The target is a bacterial N-acetyltransferase. Its site for the binder combines an exposed, partly hydrophobic strand with a neighboring helix rich in charged residues.

Target sequence: MDKHDEPIVYLTRVDIDQEELQRLFEAARGRRKVDFRPVLERSFTWVTAHARDQLVGFVNVAWDGGVHFFLLDTTVHPGWQRRGIGTRLVRNALDACRGAGEWIHVDFEPELTSFYHRAGFGPVAAAAIARIQ

Starting 65-residue minibinder: RISLADLSENLVFNSEIIERKYEDMQRNPGGIDSESAMRELIEDLEDFSGLFEMFIRALEKAARQ

All structures and binding changes described here are computed from predicted complexes, not measured. Mutations are always in the binder, and each mutant is compared with the template, the best design so far.

In E9R/F13Q, binder Glu9 starts without a stable contact, while Phe13 rests on target Thr12 and Ala96. Relative to the template, the mutant is predicted to improve binding, and it is carried forward. Binder Arg9 hydrogen-bonds to the backbone of target Thr12 and Arg13, and binder Gln13 bonds to target Thr12. Polar partners probably suit this exposed strand, outweighing a lost salt bridge between binder Asp24 and target Arg98.

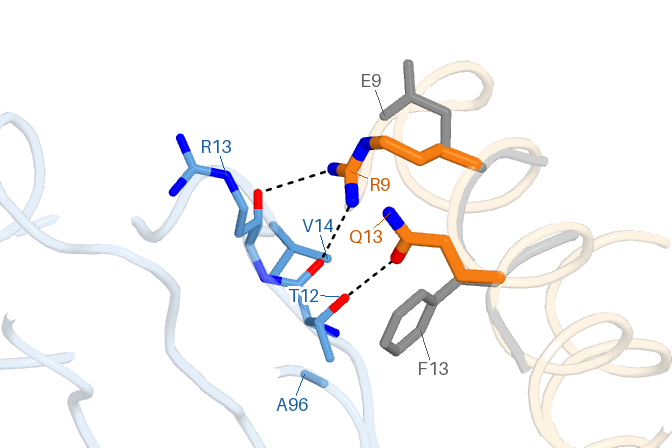
E9R/F13Q, with old side chains gray, new ones orange, and target Thr12, Arg13, Val14 and Ala96 blue. These views use one predicted model apiece and draw its polar contacts as dashes; the description keeps to bonds found in a majority of the models.

E40D/D44S/G50A changes two acids that touch target Arg91 but sit near target Asp95, and a glycine that grazes target Val9. The result is a predicted gain for binding and becomes the template. The new residues make little contact, but binder Glu43 gains a salt bridge to target Arg88, and binder Asp47 a hydrogen bond to target Asn92. Reduced repulsion from target Asp95 may also help.

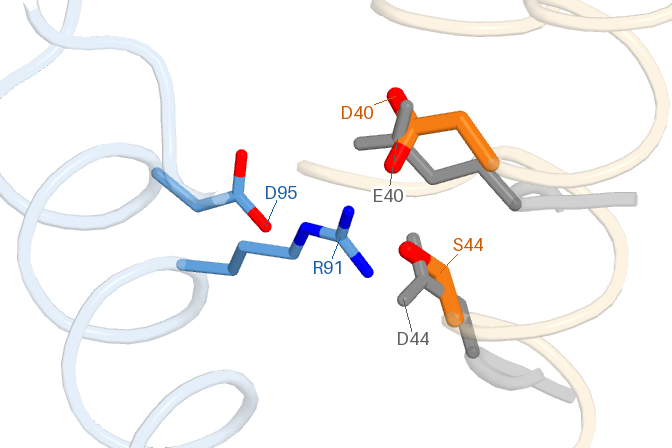
E40D and D44S beside target Arg91 and Asp95.

R1H/D6W/Q13T/D24Y alters binder Arg1, paired with target Glu20; Asp6, which touches target Val14 and bonds to the target Asp15 backbone; Gln13, bonded to target Thr12; and the now unengaged Asp24. With the template as baseline, predicted affinity falls sharply. Binder Trp6 lies against target Arg13 and Val14, the other new residues hold no contact, and binder Arg9 loses its backbone bonds. Bulk seems a poor substitute for this polar network.

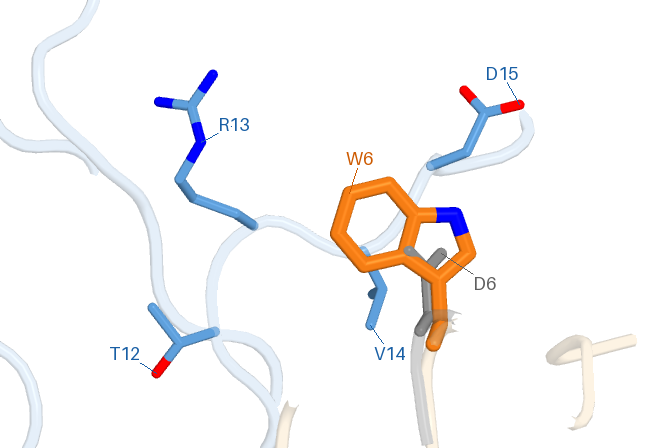
D6W with target Thr12 through Asp15.

D6T/N10D/E43S/L51A replaces binder Asp6, at target Val14 and Asp15; Asn10, on target Leu11 and Thr12; Glu43, bridging target Arg88 and Arg91; and Leu51, on target Val9 and Leu11. Against the template, it is expected to lose heavily on binding. Binder Thr6 and Asp10 keep only part of the old contacts, while Ser43 and Ala51 hardly reach the target. Losses on both helices probably add up.

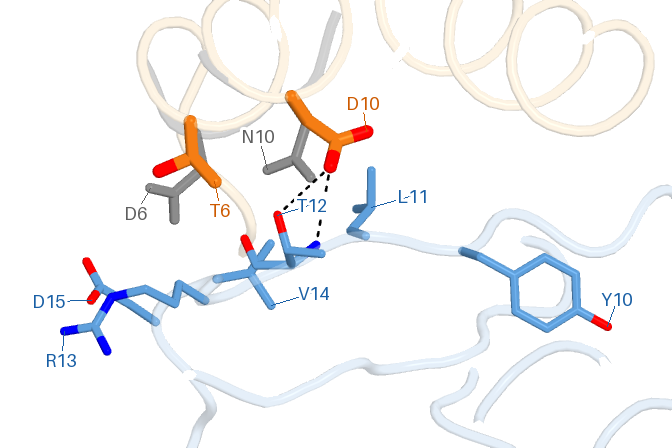
D6T and N10D along target Tyr10 through Asp15.

E19R/D24Y changes two residues in the binder's first helix that have no lasting target contact. Mutant versus template is a tie in modelled binding, and the template stays. Neither new side chain engages the target, which likely explains the indifference.

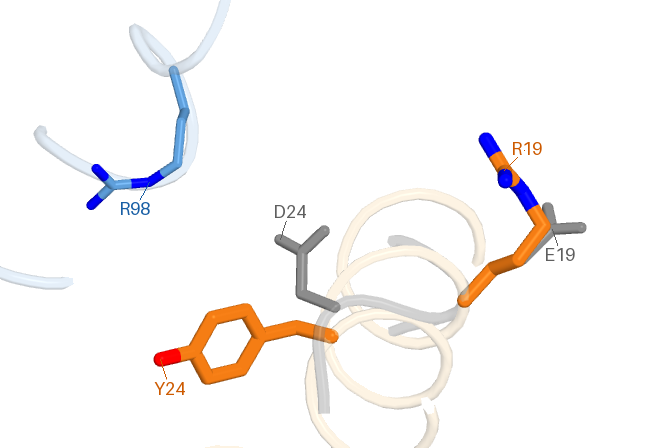
E19R and D24Y with target Arg98.

N10T/R20H/M54Q affects binder Asn10, on target Leu11 and Thr12; Arg20, against target Arg98; and Met54, against target Val9. If these mutations are made, the binder is predicted to bind worse. Binder Thr10 keeps the backbone bond to target Thr12 but not asparagine's additional bond, and binder His20 still meets target Arg98. Binder Gln54 only brushes target Val9, and binder Leu7 leaves target Leu11, so poorer hydrophobic coverage may contribute.

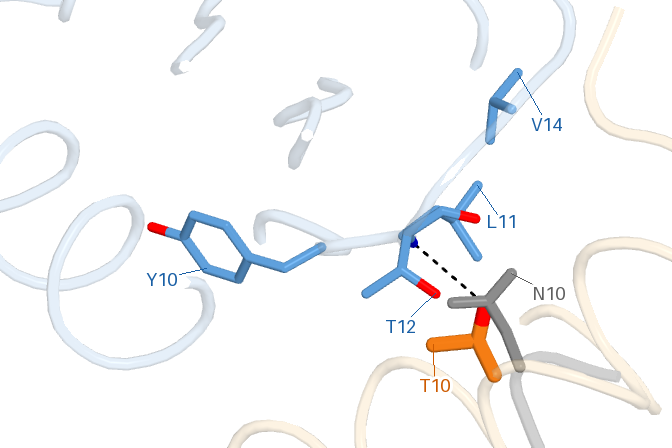
N10T with target Tyr10, Leu11, Thr12 and Val14.

R9N/K21E/E43R changes binder Arg9, bonded to the target backbone; Lys21, paired with target Asp95; and Glu43, paired with target Arg88 and Arg91. The computed effect is to reduce binding greatly. Binder Asn9 loses contact, while Glu21 and Arg43 each face target charges of their own sign. Turning attraction into repulsion is a plausible cause.

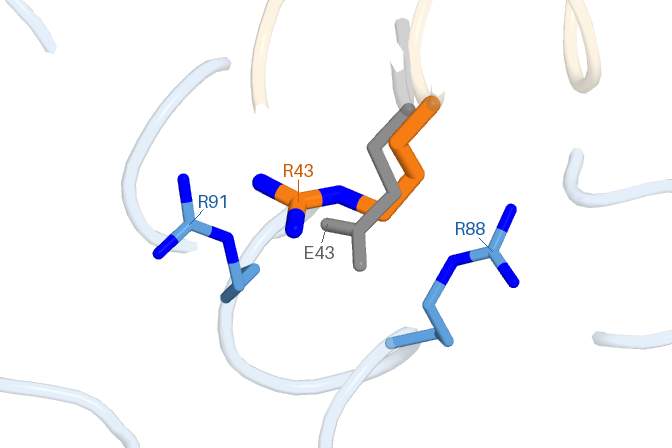
E43R beside target Arg88 and Arg91.

R1K/L7D/A50L replaces binder Arg1, paired with target Glu20; Leu7, on target Leu11; and Ala50, which skims target Pro7 through Val9. This reads as a large predicted loss for binding. Binder Leu50 settles against target Pro7 and Val9, but binder Lys1 lacks the salt bridge and Asp7 holds no contact. A carboxylate is probably ill suited to covering target Leu11.

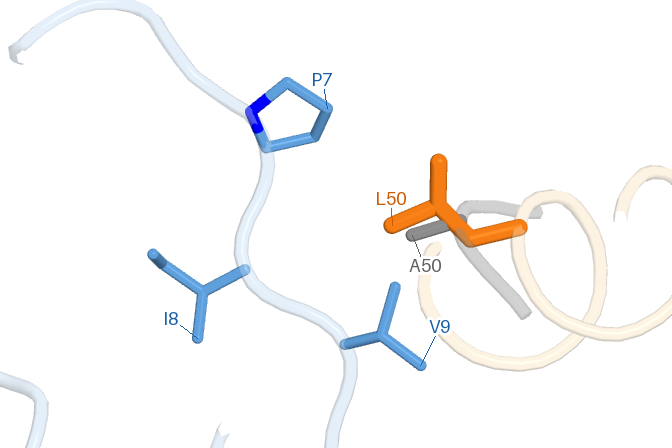
A50L with target Pro7, Ile8 and Val9.

R1Y/K21R/S44N/D47Y involves binder Arg1 and Lys21, paired with target Glu20 and Asp95 respectively; Ser44, near target Asp95; and Asp47, bonded to target Arg88 and Asn92. Modelled affinity drops far below the template baseline. Binder Arg21 keeps its bridge but approaches target Arg88, to which binder Asn44 bonds. Binder Tyr47 leans on target Tyr10 and Arg88. These contacts apparently cannot replace the salt bridges lost at binder positions 1, 43 and 47.

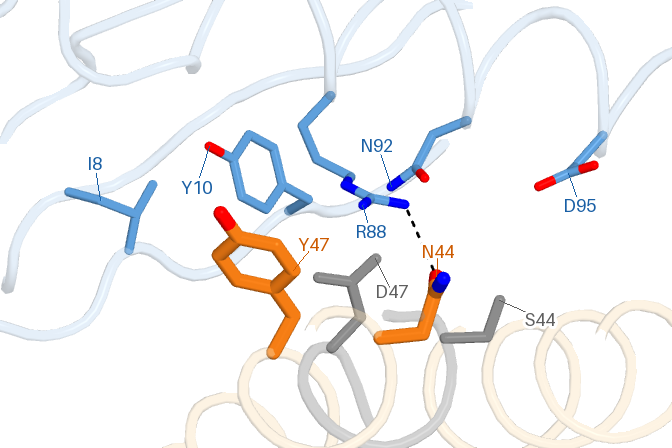
S44N and D47Y among target Tyr10, Arg88, Asn92 and Asp95.

L7R/D47S changes the leucine on target Leu11 and the aspartate linking target Arg88 and Asn92. Against the template, the mutant is predicted to lose by a wide margin. Binder Arg7 finds no stable partner, and Ser47 offers target Arg88 only a hydrogen bond. Lost packing, lost charge pairing or both could be responsible.

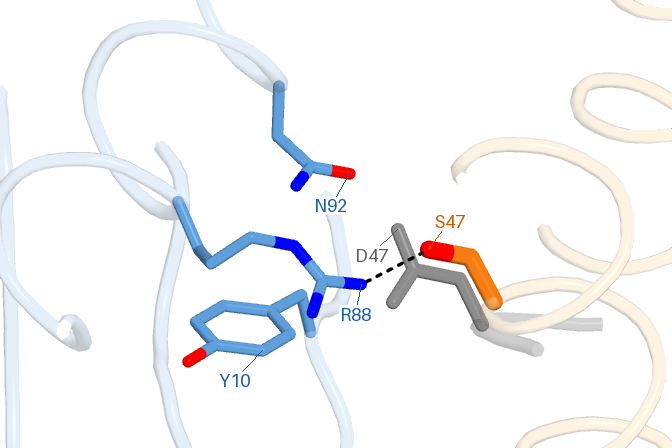
D47S with target Tyr10, Arg88 and Asn92.

L7A/R9A/K21I/E43V replaces binder Leu7 and Arg9, which contact target Leu11 through Arg13, and binder Lys21 and Glu43, which pair with charges on the target helix. With these mutations, the binder is expected to bind much worse. Of the new residues, only Val43 stays in contact, against target Arg88. The interface probably suffers from losing anchors on strand and helix together.

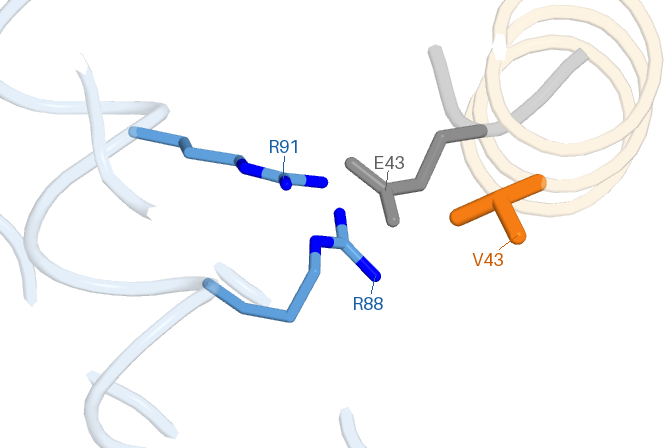
E43V beside target Arg88 and Arg91.

D6H/R9K/R20N/A50Q alters binder Asp6 and Arg9, both bonded to the target backbone; Arg20, on target Arg98; and Ala50, near target Val9. Relative to the template, it greatly reduces predicted binding. Binder Asn20 and Gln50 touch much as their predecessors did, but His6 merely rests on target Val14 and Asp15, and binder Lys9 disengages. Position 9 may need arginine's reach and hydrogen-bond geometry more than its charge.

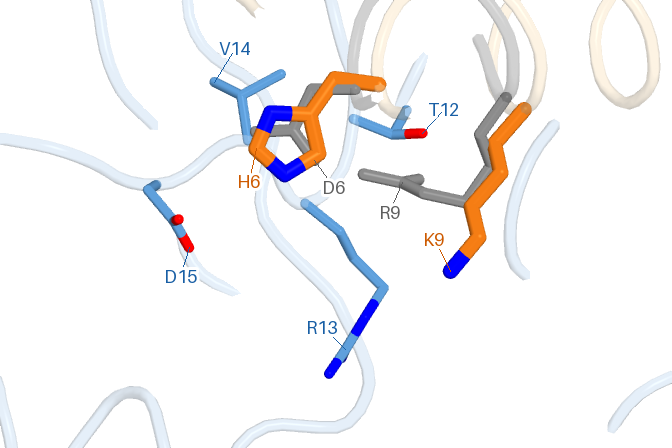
D6H and R9K with target Thr12 through Asp15.

R1M/D24S changes binder Arg1, paired with target Glu20, and the unengaged binder Asp24. The prediction is a non-event for binding, so the template is kept. Neither new residue holds a contact. The terminal salt bridge thus looks dispensable, suggesting that earlier mutants involving position 1 suffered from their other mutations.

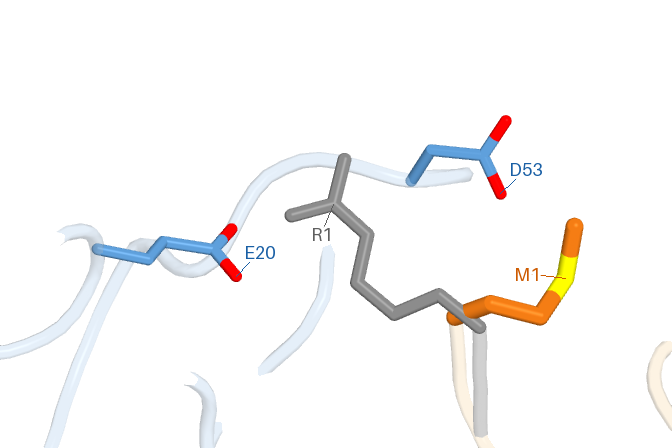
R1M with target Glu20 and Asp53.

E35K/R39E/E43L/L51V changes two noncontacting residues along with binder Glu43, bridging target Arg88 and Arg91, and Leu51, on target Val9 and Leu11. In computed binding, the advantage goes to the mutant, which becomes the template. Binder Leu43 lies against both arginines and keeps its backbone bond to target Arg88. Binder Val51 retains target Leu11, and binder Ala50 now sits against target Val9. Leucine may suit the arginines' aliphatic stems, and valine may allow a closer fit, but no mutation is isolated.

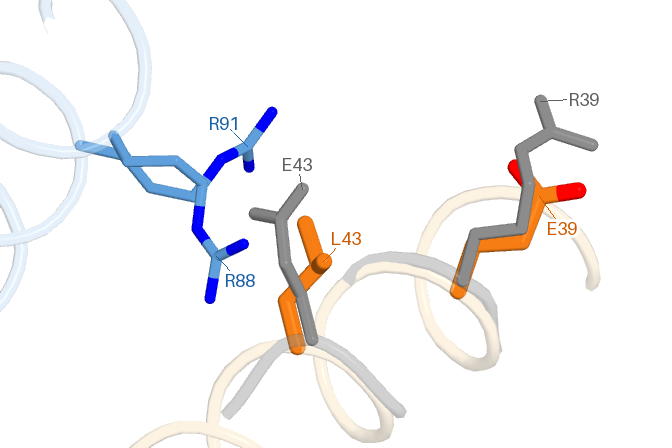
R39E and E43L with target Arg88 and Arg91.

D6A/L7F/K21R/E46S affects binder Asp6, at target Val14 and Asp15; Leu7, on target Leu11; Lys21, paired with target Asp95; and Glu46, which grazes target Arg88. Once mutated, the binder is predicted to bind worse. Binder Arg21 preserves the salt bridge and Ser46 makes no contact, while Ala6 and Phe7 only skim the target. Binder Ile2 shifts from target Leu11 and His50 to Val14, suggesting that the first helix seats less well.

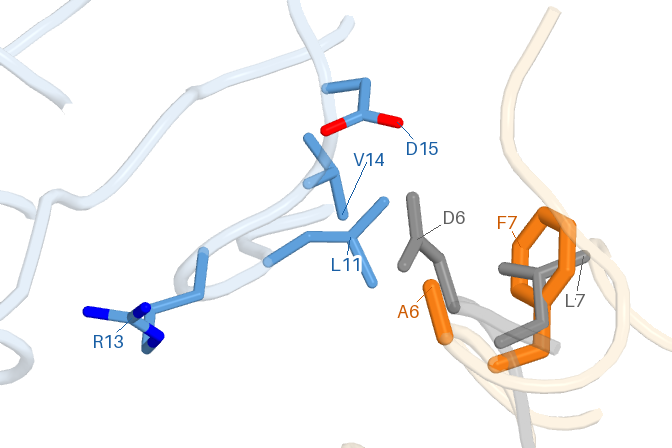
D6A and L7F near target Leu11, Arg13, Val14 and Asp15.

R9K/D40T/S44G/A50H replaces binder Arg9, bonded to the target backbone; Asp40, which in this template pairs with target Arg91; Ser44, near target Asp95; and Ala50, on target Val9. Its modelled effect is to reduce binding. Binder His50 meets target Pro7 and Val9, but the other new residues lack contacts, and bonds from binder Asn10 and Gln13 to target Thr12 disappear. A thinner polar network is again a likely contributor.

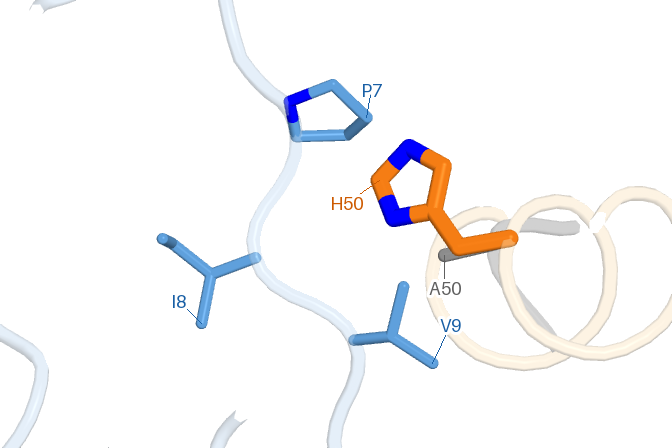
A50H with target Pro7, Ile8 and Val9.

D6E/N10H/E46M changes binder Asp6, at target Val14 and Asp15; Asn10, on target Leu11 and Thr12; and Glu46, just reaching target Arg88. It amounts to a large predicted loss. Binder Met46 remains peripheral, His10 keeps only the backbone part of the bonding to target Thr12, and binder Glu6 loses its backbone bond. Binder Ile2 and Leu7 also lose packing, so larger residues may disturb a closely fitted patch.

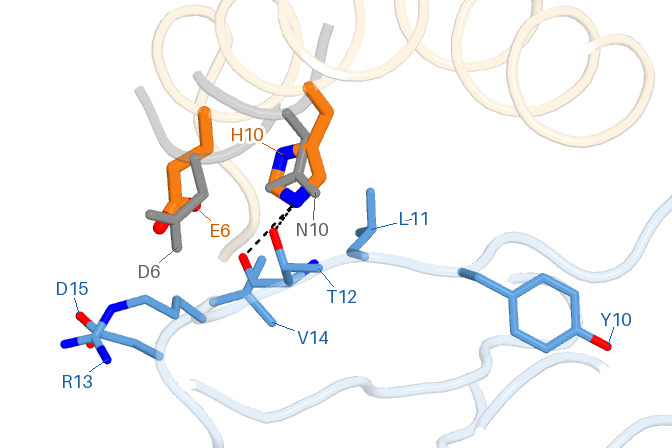
D6E and N10H along target Tyr10 through Asp15.

The best design overall carries E9R/F13Q/E35K/R39E/E40D/E43L/D44S/G50A/L51V. It is predicted to bind far better than the start, through a confidently modelled interface.

Final sequence: RISLADLSRNLVQNSEIIERKYEDMQRNPGGIDSKSAMEDLILSLEDFSAVFEMFIRALEKAARQ

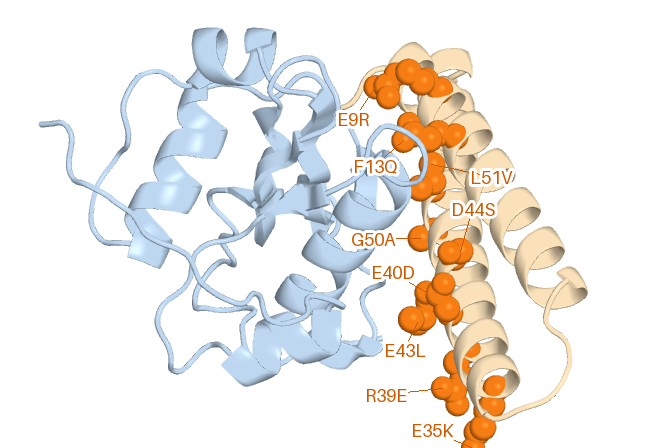
The final complex, with the target pale blue, the binder pale orange, and side chains that differ from the start as orange spheres.

The predictions favor a binder that both hydrogen-bonds to the target's exposed strand and covers its hydrophobic side chains, although grouped mutations leave individual roles inferred. Binder Asp6, Arg9, Asn10 and Gln13 supply the polar contacts along target Thr12 through Asp15. Binder Ile2, Leu7, Ala50, Val51 and Met54 provide nonpolar cover for target Val9 and Leu11. On the target helix, the favored arrangement is a positive residue at binder position 21 for target Asp95, aspartate at 47 for target Arg88 and Asn92, leucine at 43 against the arginines, and a small neutral serine at 44.

The predictions disfavor like charges facing that helix at binder positions 21 and 43, and replacement of binder Asp6, Leu7, Arg9, Asn10 or Asp47, including conservative changes such as D6E and R9K. Larger residues at binder position 50 appear only in poorer mutants, whereas positions 1, 19 and 24 seem free to vary.